The target is a SAV0927 family protein from Paenibacillus.

Target sequence: MYEHLYEVTEQANVSFIGWAAEQGRYDFALIYSNHFIGKTLVVCMQTGRSTLLSEEDLTPEQVRVSFQLEDMTSAKEAVQILSTRIPALQVRDQY

Starting binder sequence: MSEKERKEMEEFEPLLIRAIRTIGRWLGLSEEETEGKIEELRKEFEANPGDRPAPLSRTAEIFNEMLRISARKRSQ

The two are predicted to dock like this:
């Protein structure tokens, strides 16, 4: 029997955000968990795509590909919305 | 897809079901585990319609349950 080192079950905060774009609406689920180590799991509900993101991953090109969004306009909007909700990695000494 | 009954895909229920399915695949849960969670959500939407549940809150609980299932599998 191992010594009890931890017993807390995984507990993630979940946020949902939706917005209306010219092409229609987008809904994202954001899942914050220590298991993701400085990244947030983000799900685009319209496309069924998900990926782990940190602040440094939030570029329109990467977001468009990751979520299979229809165009760069939608990707730029998604970046704007996600950027205020995805924490930066804890990065030391890098710029 | 031209199903008119599916015009309600813009309602939260079908979107939340898709999110659950996506998360299940991402976490490596079995199809049975994932479909079981989807059925839990469907029951939430079918419960007392006059006192509509908070489907977003329930979906967050479901995500947490799925994360716990995945964590247990990794610890085996």
């Amino acid at each position: 029997m191992y010594e009890h080192l931890y017993e807390v079950t995984e507990q993630a905060n979940v946020s949902f955000i939706g917005w209306a774009a010219e092409q229609g609406r987008y809904d994202f689920a954001l899942i914050y968990s220590n298991h993701f180590i400085g990244k947030t799991l983000v799900v685009c509900m319209q496309t069924g795509r998900s990926t782990l993101l940190s602040e440094e991953d939030l570029t329109p090109e990467q977001v468009r590909v990751s979520f299979q969004l229809e165009d760069m306009t939608s990707a730029k909007e998604a970046v704007q919305i996600l950027s205020t909700r995805i924490p930066a990695l804890q990065v030391r000494d890098q710029y | 897809m031209s199903e008119k009954e599916r015009k309600e895909m813009e309602e939260f229920e079908p979107l939340l079901i898709r999110a659950i399915r996506t998360i299940g695949r991402w976490l490596g849960l079995s199809e049975e585990e994932t479909e079981g969670k989807i059925e839990e959500l469907r029951k939430e939407f079918e419960a007392n319609p006059g006192d509509r549940p908070a489907p977003l809150s329930r979906t967050a609980e479901i995500f947490n349950e799925m994360l716990r299932i995945s964590a247990r599998k990794r610890s085996q």

All structures and binding outcomes described here are computed predictions, and none comes from an experiment.

## Variant 1: W26→H

Modelled in complex with the target, the W26→H variant appears to bind more strongly than the starting design. The tryptophan, in the binder's first helix, lies against target F36, L41 and L52. Histidine keeps both leucine contacts and gives up F36, which suggests that a smaller, more polar ring suits this site. The variant becomes the parent, the design on which further mutations are made and judged.

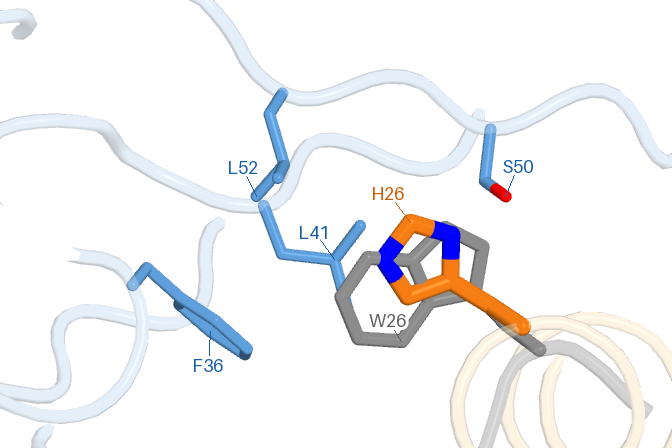
W26→H beside target F36, L41, S50 and L52, with the old side chain in gray, the new one in orange and target residues in blue. The close-ups each come from a single predicted structure, whose polar contacts are dashed; the discussion ignores those that don't recur across predictions.

## Variant 2: L56→Y

With L56→Y, the predicted interaction loses much of its strength against the parent. L56, in the binder's third helix, rests on target F16, whereas the tyrosine cannot be placed with confidence. A large, hydroxyl-bearing ring may fit poorly here, although the uncertain structure cannot confirm this. Leucine is retained.

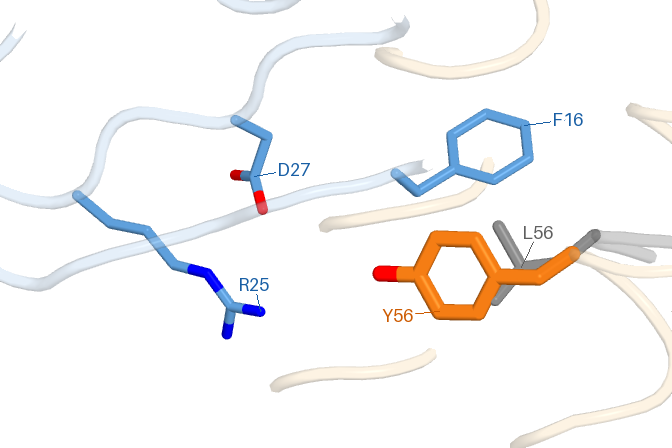
L56→Y with target F16, R25 and D27.

## Variant 3: I17→V + T22→A

The computed grip of the I17→V + T22→A variant on the target tightens. In the first helix, T22 contacts target V43, G48 and S50 and hydrogen-bonds to the G48 backbone, while alanine only grazes these residues. Position 17 makes no lasting contact before or after. A small residue at 22 may let the helix settle more comfortably, but the effects of the mutations cannot be separated. Both are carried forward.

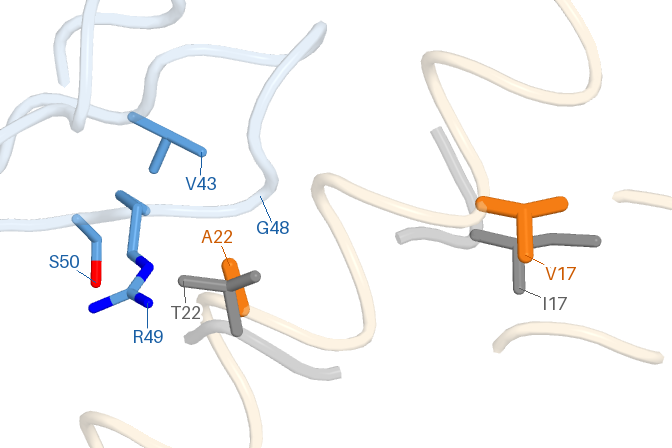
I17→V + T22→A with target V43, G48, R49 and S50.

## Variant 4: L56→H + S70→Y

If L56→H + S70→Y is applied to the third helix, binding is expected to fall sharply. Histidine still meets target F16, and tyrosine leans on target H35, which serine only brushes. Binder A19 and L27 also gain contact with target M45 and F36, respectively, so lost contacts do not explain the result. Polar histidine may be a poorer partner for F16 than leucine, though Y70 could also be responsible. The parent is kept.

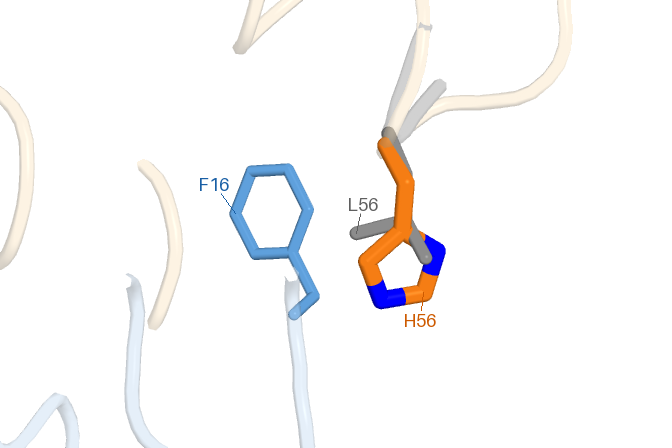
L56→H with target F16.

## Variant 5: I23→L + S70→H

I23→L + S70→H makes the design a poorer predicted binder. In the first helix, I23 spans the hydrophobic target residues I31, L41 and V43, of which leucine reaches only I31. H70 has no stable partner, and binder R74 loses its hydrogen bond to target H35. Either loss could outweigh a new contact between binder F63 and target A29. Neither mutation is adopted.

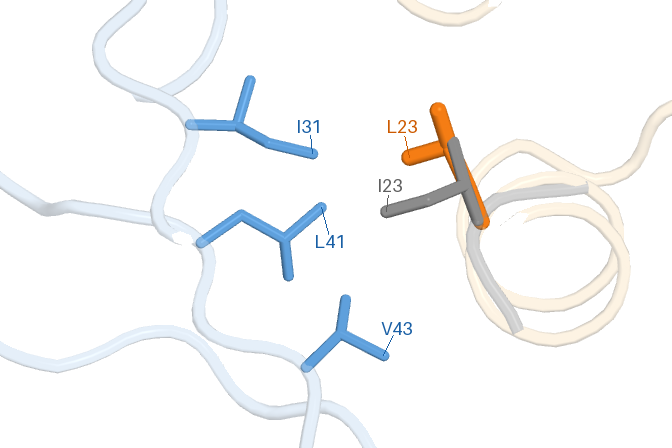
I23→L with target I31, L41 and V43.

## Variant 6: E11→Y

In the modelled complex, the E11→Y variant seems a stronger binder. The glutamate, in the first helix, scarcely reaches target R25. Tyrosine lies against target R25 and D27 and forms hydrogen bonds with both and with target Q46. Its ring and neutral hydroxyl probably suit this patch of mixed charge better than a carboxylate, which D27 could repel. This variant becomes the parent.

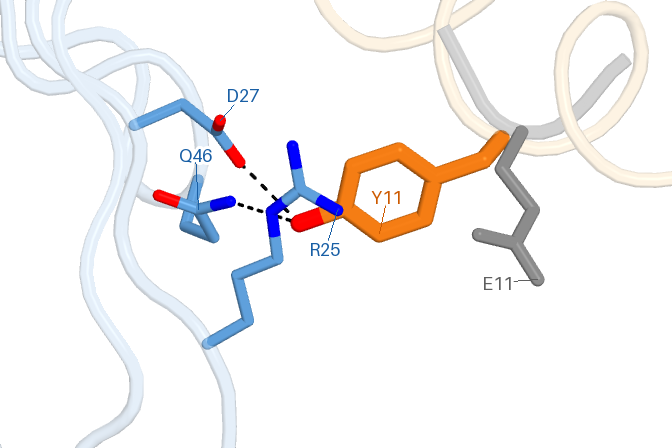
E11→Y with target R25, D27 and Q46.

## Variant 7: R25→G

The interaction made by the R25→G variant keeps about the predicted strength of the parent. Binder R25, in the first helix, hydrogen-bonds to the backbone of target G48, and glycine makes no persistent contact. The bond apparently contributes little, perhaps because ordering a long, flexible side chain offsets its benefit. The parent keeps its arginine.

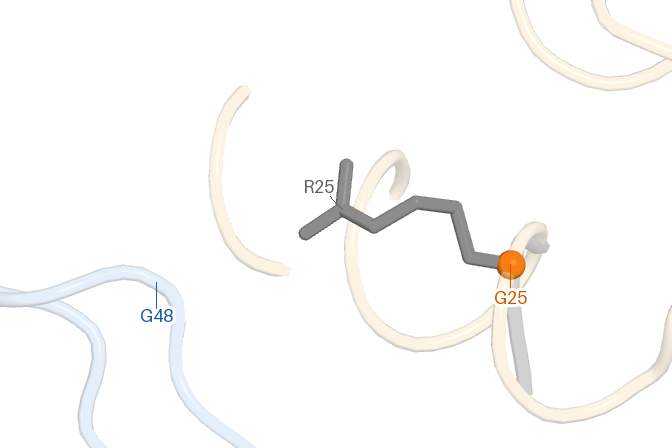
Binder mutation R25→G with target G48.

## Variant 8: I23→V + G28→E

With I23→V + G28→E, the modelled hold on the target tightens. I23 sits against target L41 and V43 in the parent, whereas valine only skims these residues and I31. Position 28, in a binder loop, has no steady partner as either glycine or glutamate. The contacts do not explain the gain, and neither mutation can be credited alone. Both pass into the new parent.

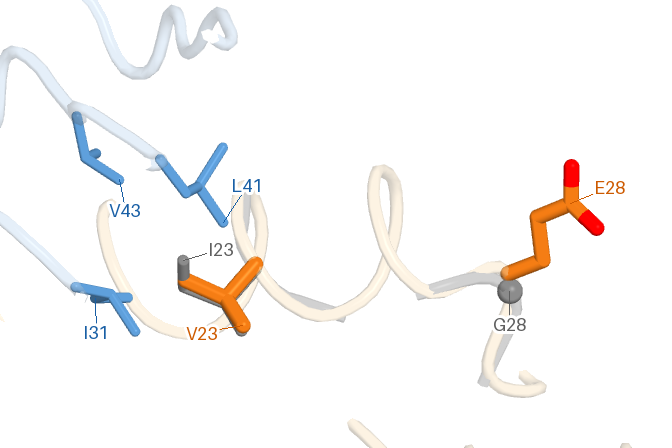
I23→V + G28→E with target I31, L41 and V43.

## Variant 9: Y11→I + A60→V

When Y11→I + A60→V is introduced, predicted binding goes down. Isoleucine cannot form the tyrosine's hydrogen bonds to target R25, D27 and Q46, and only brushes R25. In the third helix, valine contacts target V14 as alanine does. Binder L16 and A19 gain contacts with target F16 and M45, respectively, so the lost polar network is the likelier cause, although V60 may contribute. The parent stands.

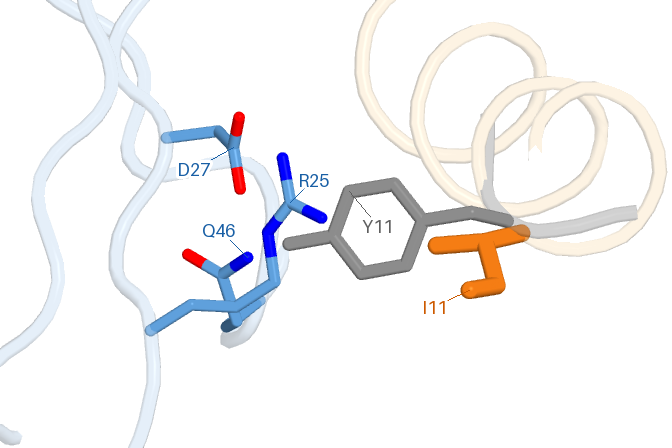
Y11→I with target R25, D27 and Q46.

## Variant 10: L15→V + A22→V

L15→V + A22→V, both in the first helix, is predicted to make the design bind far worse. V15 keeps target M45 but loses Q46, while V22 presses on target V43 and G48, which alanine hardly meets. Binder R25 loses its bond to the G48 backbone, and binder N64 its contact with target Q11. Branching at 22 may displace the helix, consistent with the earlier gain when threonine is removed, but the shorter residue at 15 could matter too. Both mutations are dropped.

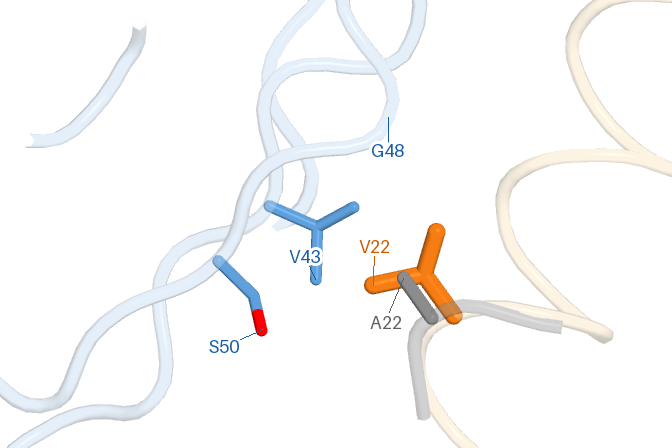
A22→V with target V43, G48 and S50.

## Variant 11: Y11→E + A22→S

The Y11→E + A22→S variant, as modelled, appears to be a weaker binder. Serine turns the faint contacts of alanine into hydrogen bonds with target S50 and the backbone of target G48. Glutamate, however, abandons the tyrosine's contacts with target R25, D27 and Q46. The new bonds seem unable to compensate, and the parent is unchanged.

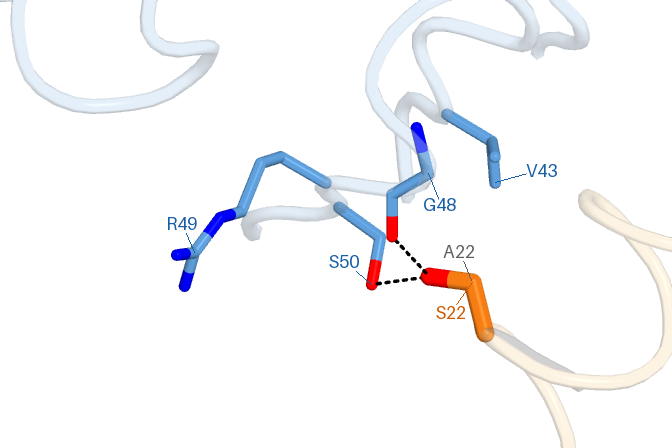
A22→S with target V43, G48, R49 and S50.

## Variant 12: Y11→E

With Y11→E alone, the computed interaction loses strength against the parent. Glutamate again fails to engage target R25, D27 and Q46. This reversion isolates the value of the tyrosine, and it shows that the preceding decline need not be blamed on S22. Y11 stays.

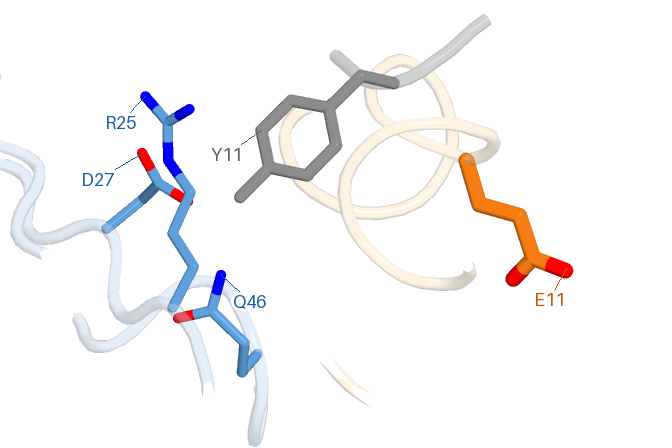
Y11→E with target R25, D27 and Q46.

## Variant 13: K43→Q

The predicted grip of the K43→Q variant neither tightens nor loosens appreciably. Position 43 lies in the binder's second helix, and neither residue makes sustained contact with the target, which is presumably why removing the charge matters little. The mutation is not carried forward.

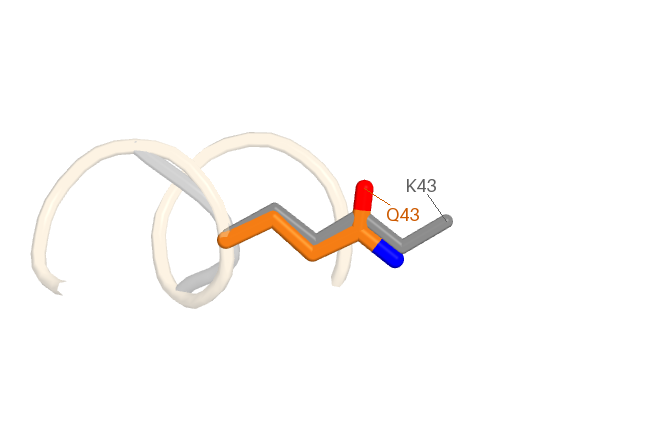
K43→Q, with no target residue near enough to be drawn.

## Variant 14: L15→R + N64→W

If the binder receives L15→R + N64→W, binding is expected to decline. Arginine retains target M45 but not Q46, and binder R18 loses its hydrogen bond to the Q46 backbone. In the third helix, N64 contacts target Q11 and A12 and bonds to the A12 backbone, whereas tryptophan keeps only Q11. The larger residues may each disturb a close fit to the target's main chain, but their shares are unresolved. The parent is retained.

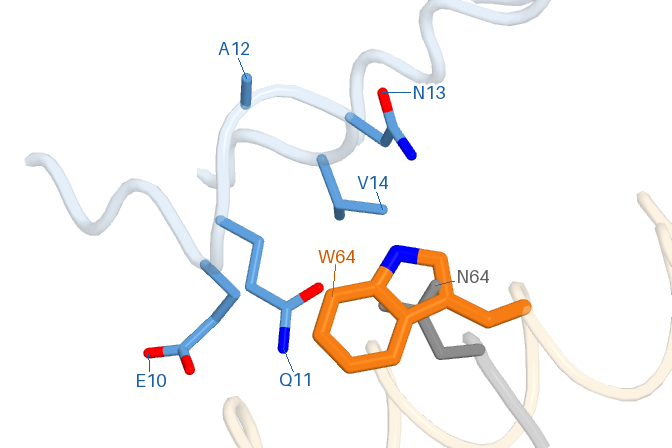
N64→W with target E10, Q11, A12, N13 and V14.

## Variant 15: S75→A

S75→A leaves the design binding about the same in the prediction. The position lies at the end of the third helix, where neither serine nor alanine steadily engages the target, so the hydroxyl appears dispensable. The parent keeps S75.

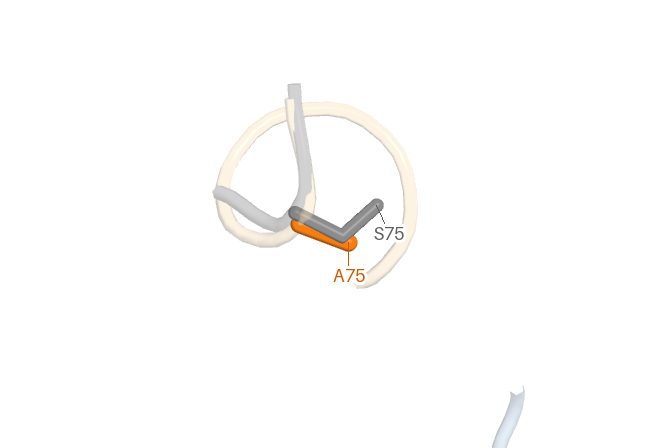
S75→A, with no target residue close enough to show.

## Variant 16: T59→Y

Modelled with the target, the T59→Y variant seems a much weaker binder. T59, in the third helix, sits against target F16, which tyrosine only grazes. Binder Y11 also loses its hydrogen bonds to target R25 and D27 and its packing against D27, while binder F12 comes to touch target R25, D27 and M45. The bulky ring probably cannot be accommodated beside F16 without shifting the interface. Threonine is kept.

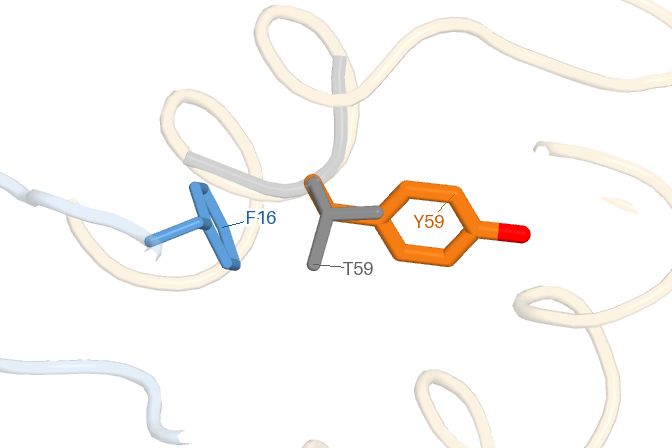
T59→Y with target F16.

## Variant 17: Y11→Q

The interaction made by the Y11→Q variant is predicted to lose strength against the parent. Glutamine is neutral and can form hydrogen bonds, yet it holds none of the tyrosine's contacts with target R25, D27 and Q46. Polarity alone thus seems insufficient, and the reach and rigidity of the ring probably matter. The parent stands.

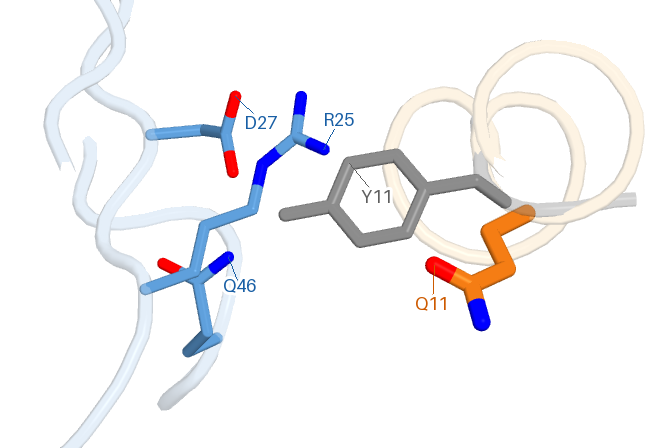
Y11→Q with target R25, D27 and Q46.

## Variant 18: Y11→Q + F63→L

The computed grip of the Y11→Q + F63→L variant loosens greatly. Glutamine again loses the tyrosine's contacts. In the third helix, F63 covers target V14, F16 and I31, while leucine reaches only V14. Binder R18 loses its bond to the target Q46 backbone, and both it and binder R25 disengage from target G48. Binder A22, V23 and L27 settle against target V43, I31 and F36, respectively, without rescuing the design. Since Y11→Q alone costs less, F63→L appears to add a penalty, plausibly through reduced hydrophobic coverage. Neither mutation is kept.

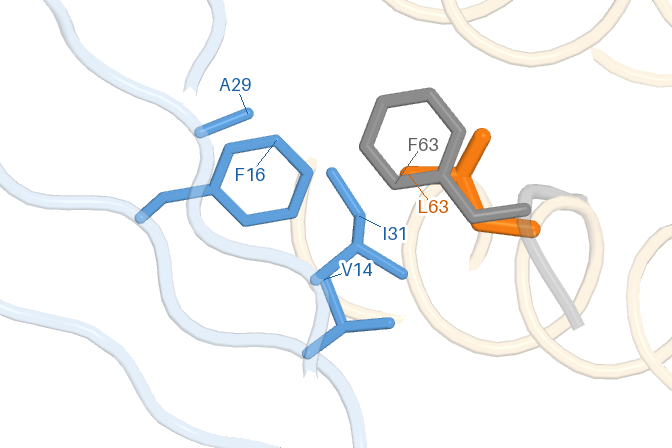
F63→L with target V14, F16, A29 and I31.

## The final design and the target's preferences

The best design is variant 8, which carries E11→Y + I17→V + T22→A + I23→V + W26→H + G28→E. It is predicted to bind far better than the starting design, and its interface is modelled with confidence.

Final binder sequence: MSEKERKEMEYFEPLLVRAIRAVGRHLELSEEETEGKIEELRKEFEANPGDRPAPLSRTAEIFNEMLRISARKRSQ

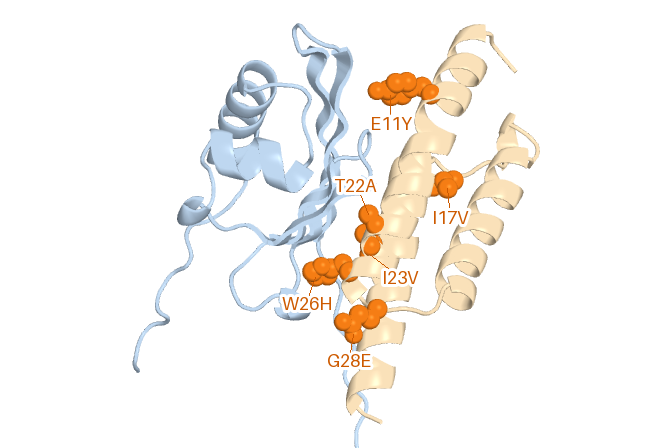
The final complex, with the target in pale blue, the binder in pale orange and side chains that differ from the start as orange spheres.

The binder's first and third helices carry the interface. In the first, the predictions favor tyrosine at 11, over glutamate or glutamine, to engage target R25, D27 and Q46, and histidine over tryptophan at 26, against target L41 and L52. Between them, binder L15 and L16 cover target M45, and binder R18 bonds to the backbone of target M45 and Q46. Alanine at 22 and valine at 23 appear favorable, although this evidence comes only from paired mutations.

In the third helix, the predictions favor preserving the fit of binder L56, T59, A60 and F63 over the hydrophobic strand residues V14, F16 and I31 of the target. Binder N64 adds a bond to the target A12 backbone, and binder L67 rests on target H35 and F36. The substitutions tried at binder positions 25, 43 and 75 make little predicted difference. The changes to avoid are replacing Y11, placing tyrosine at 56 or 59 and, with less certainty, shrinking F63, replacing L15 or N64, or putting a branched residue at 22.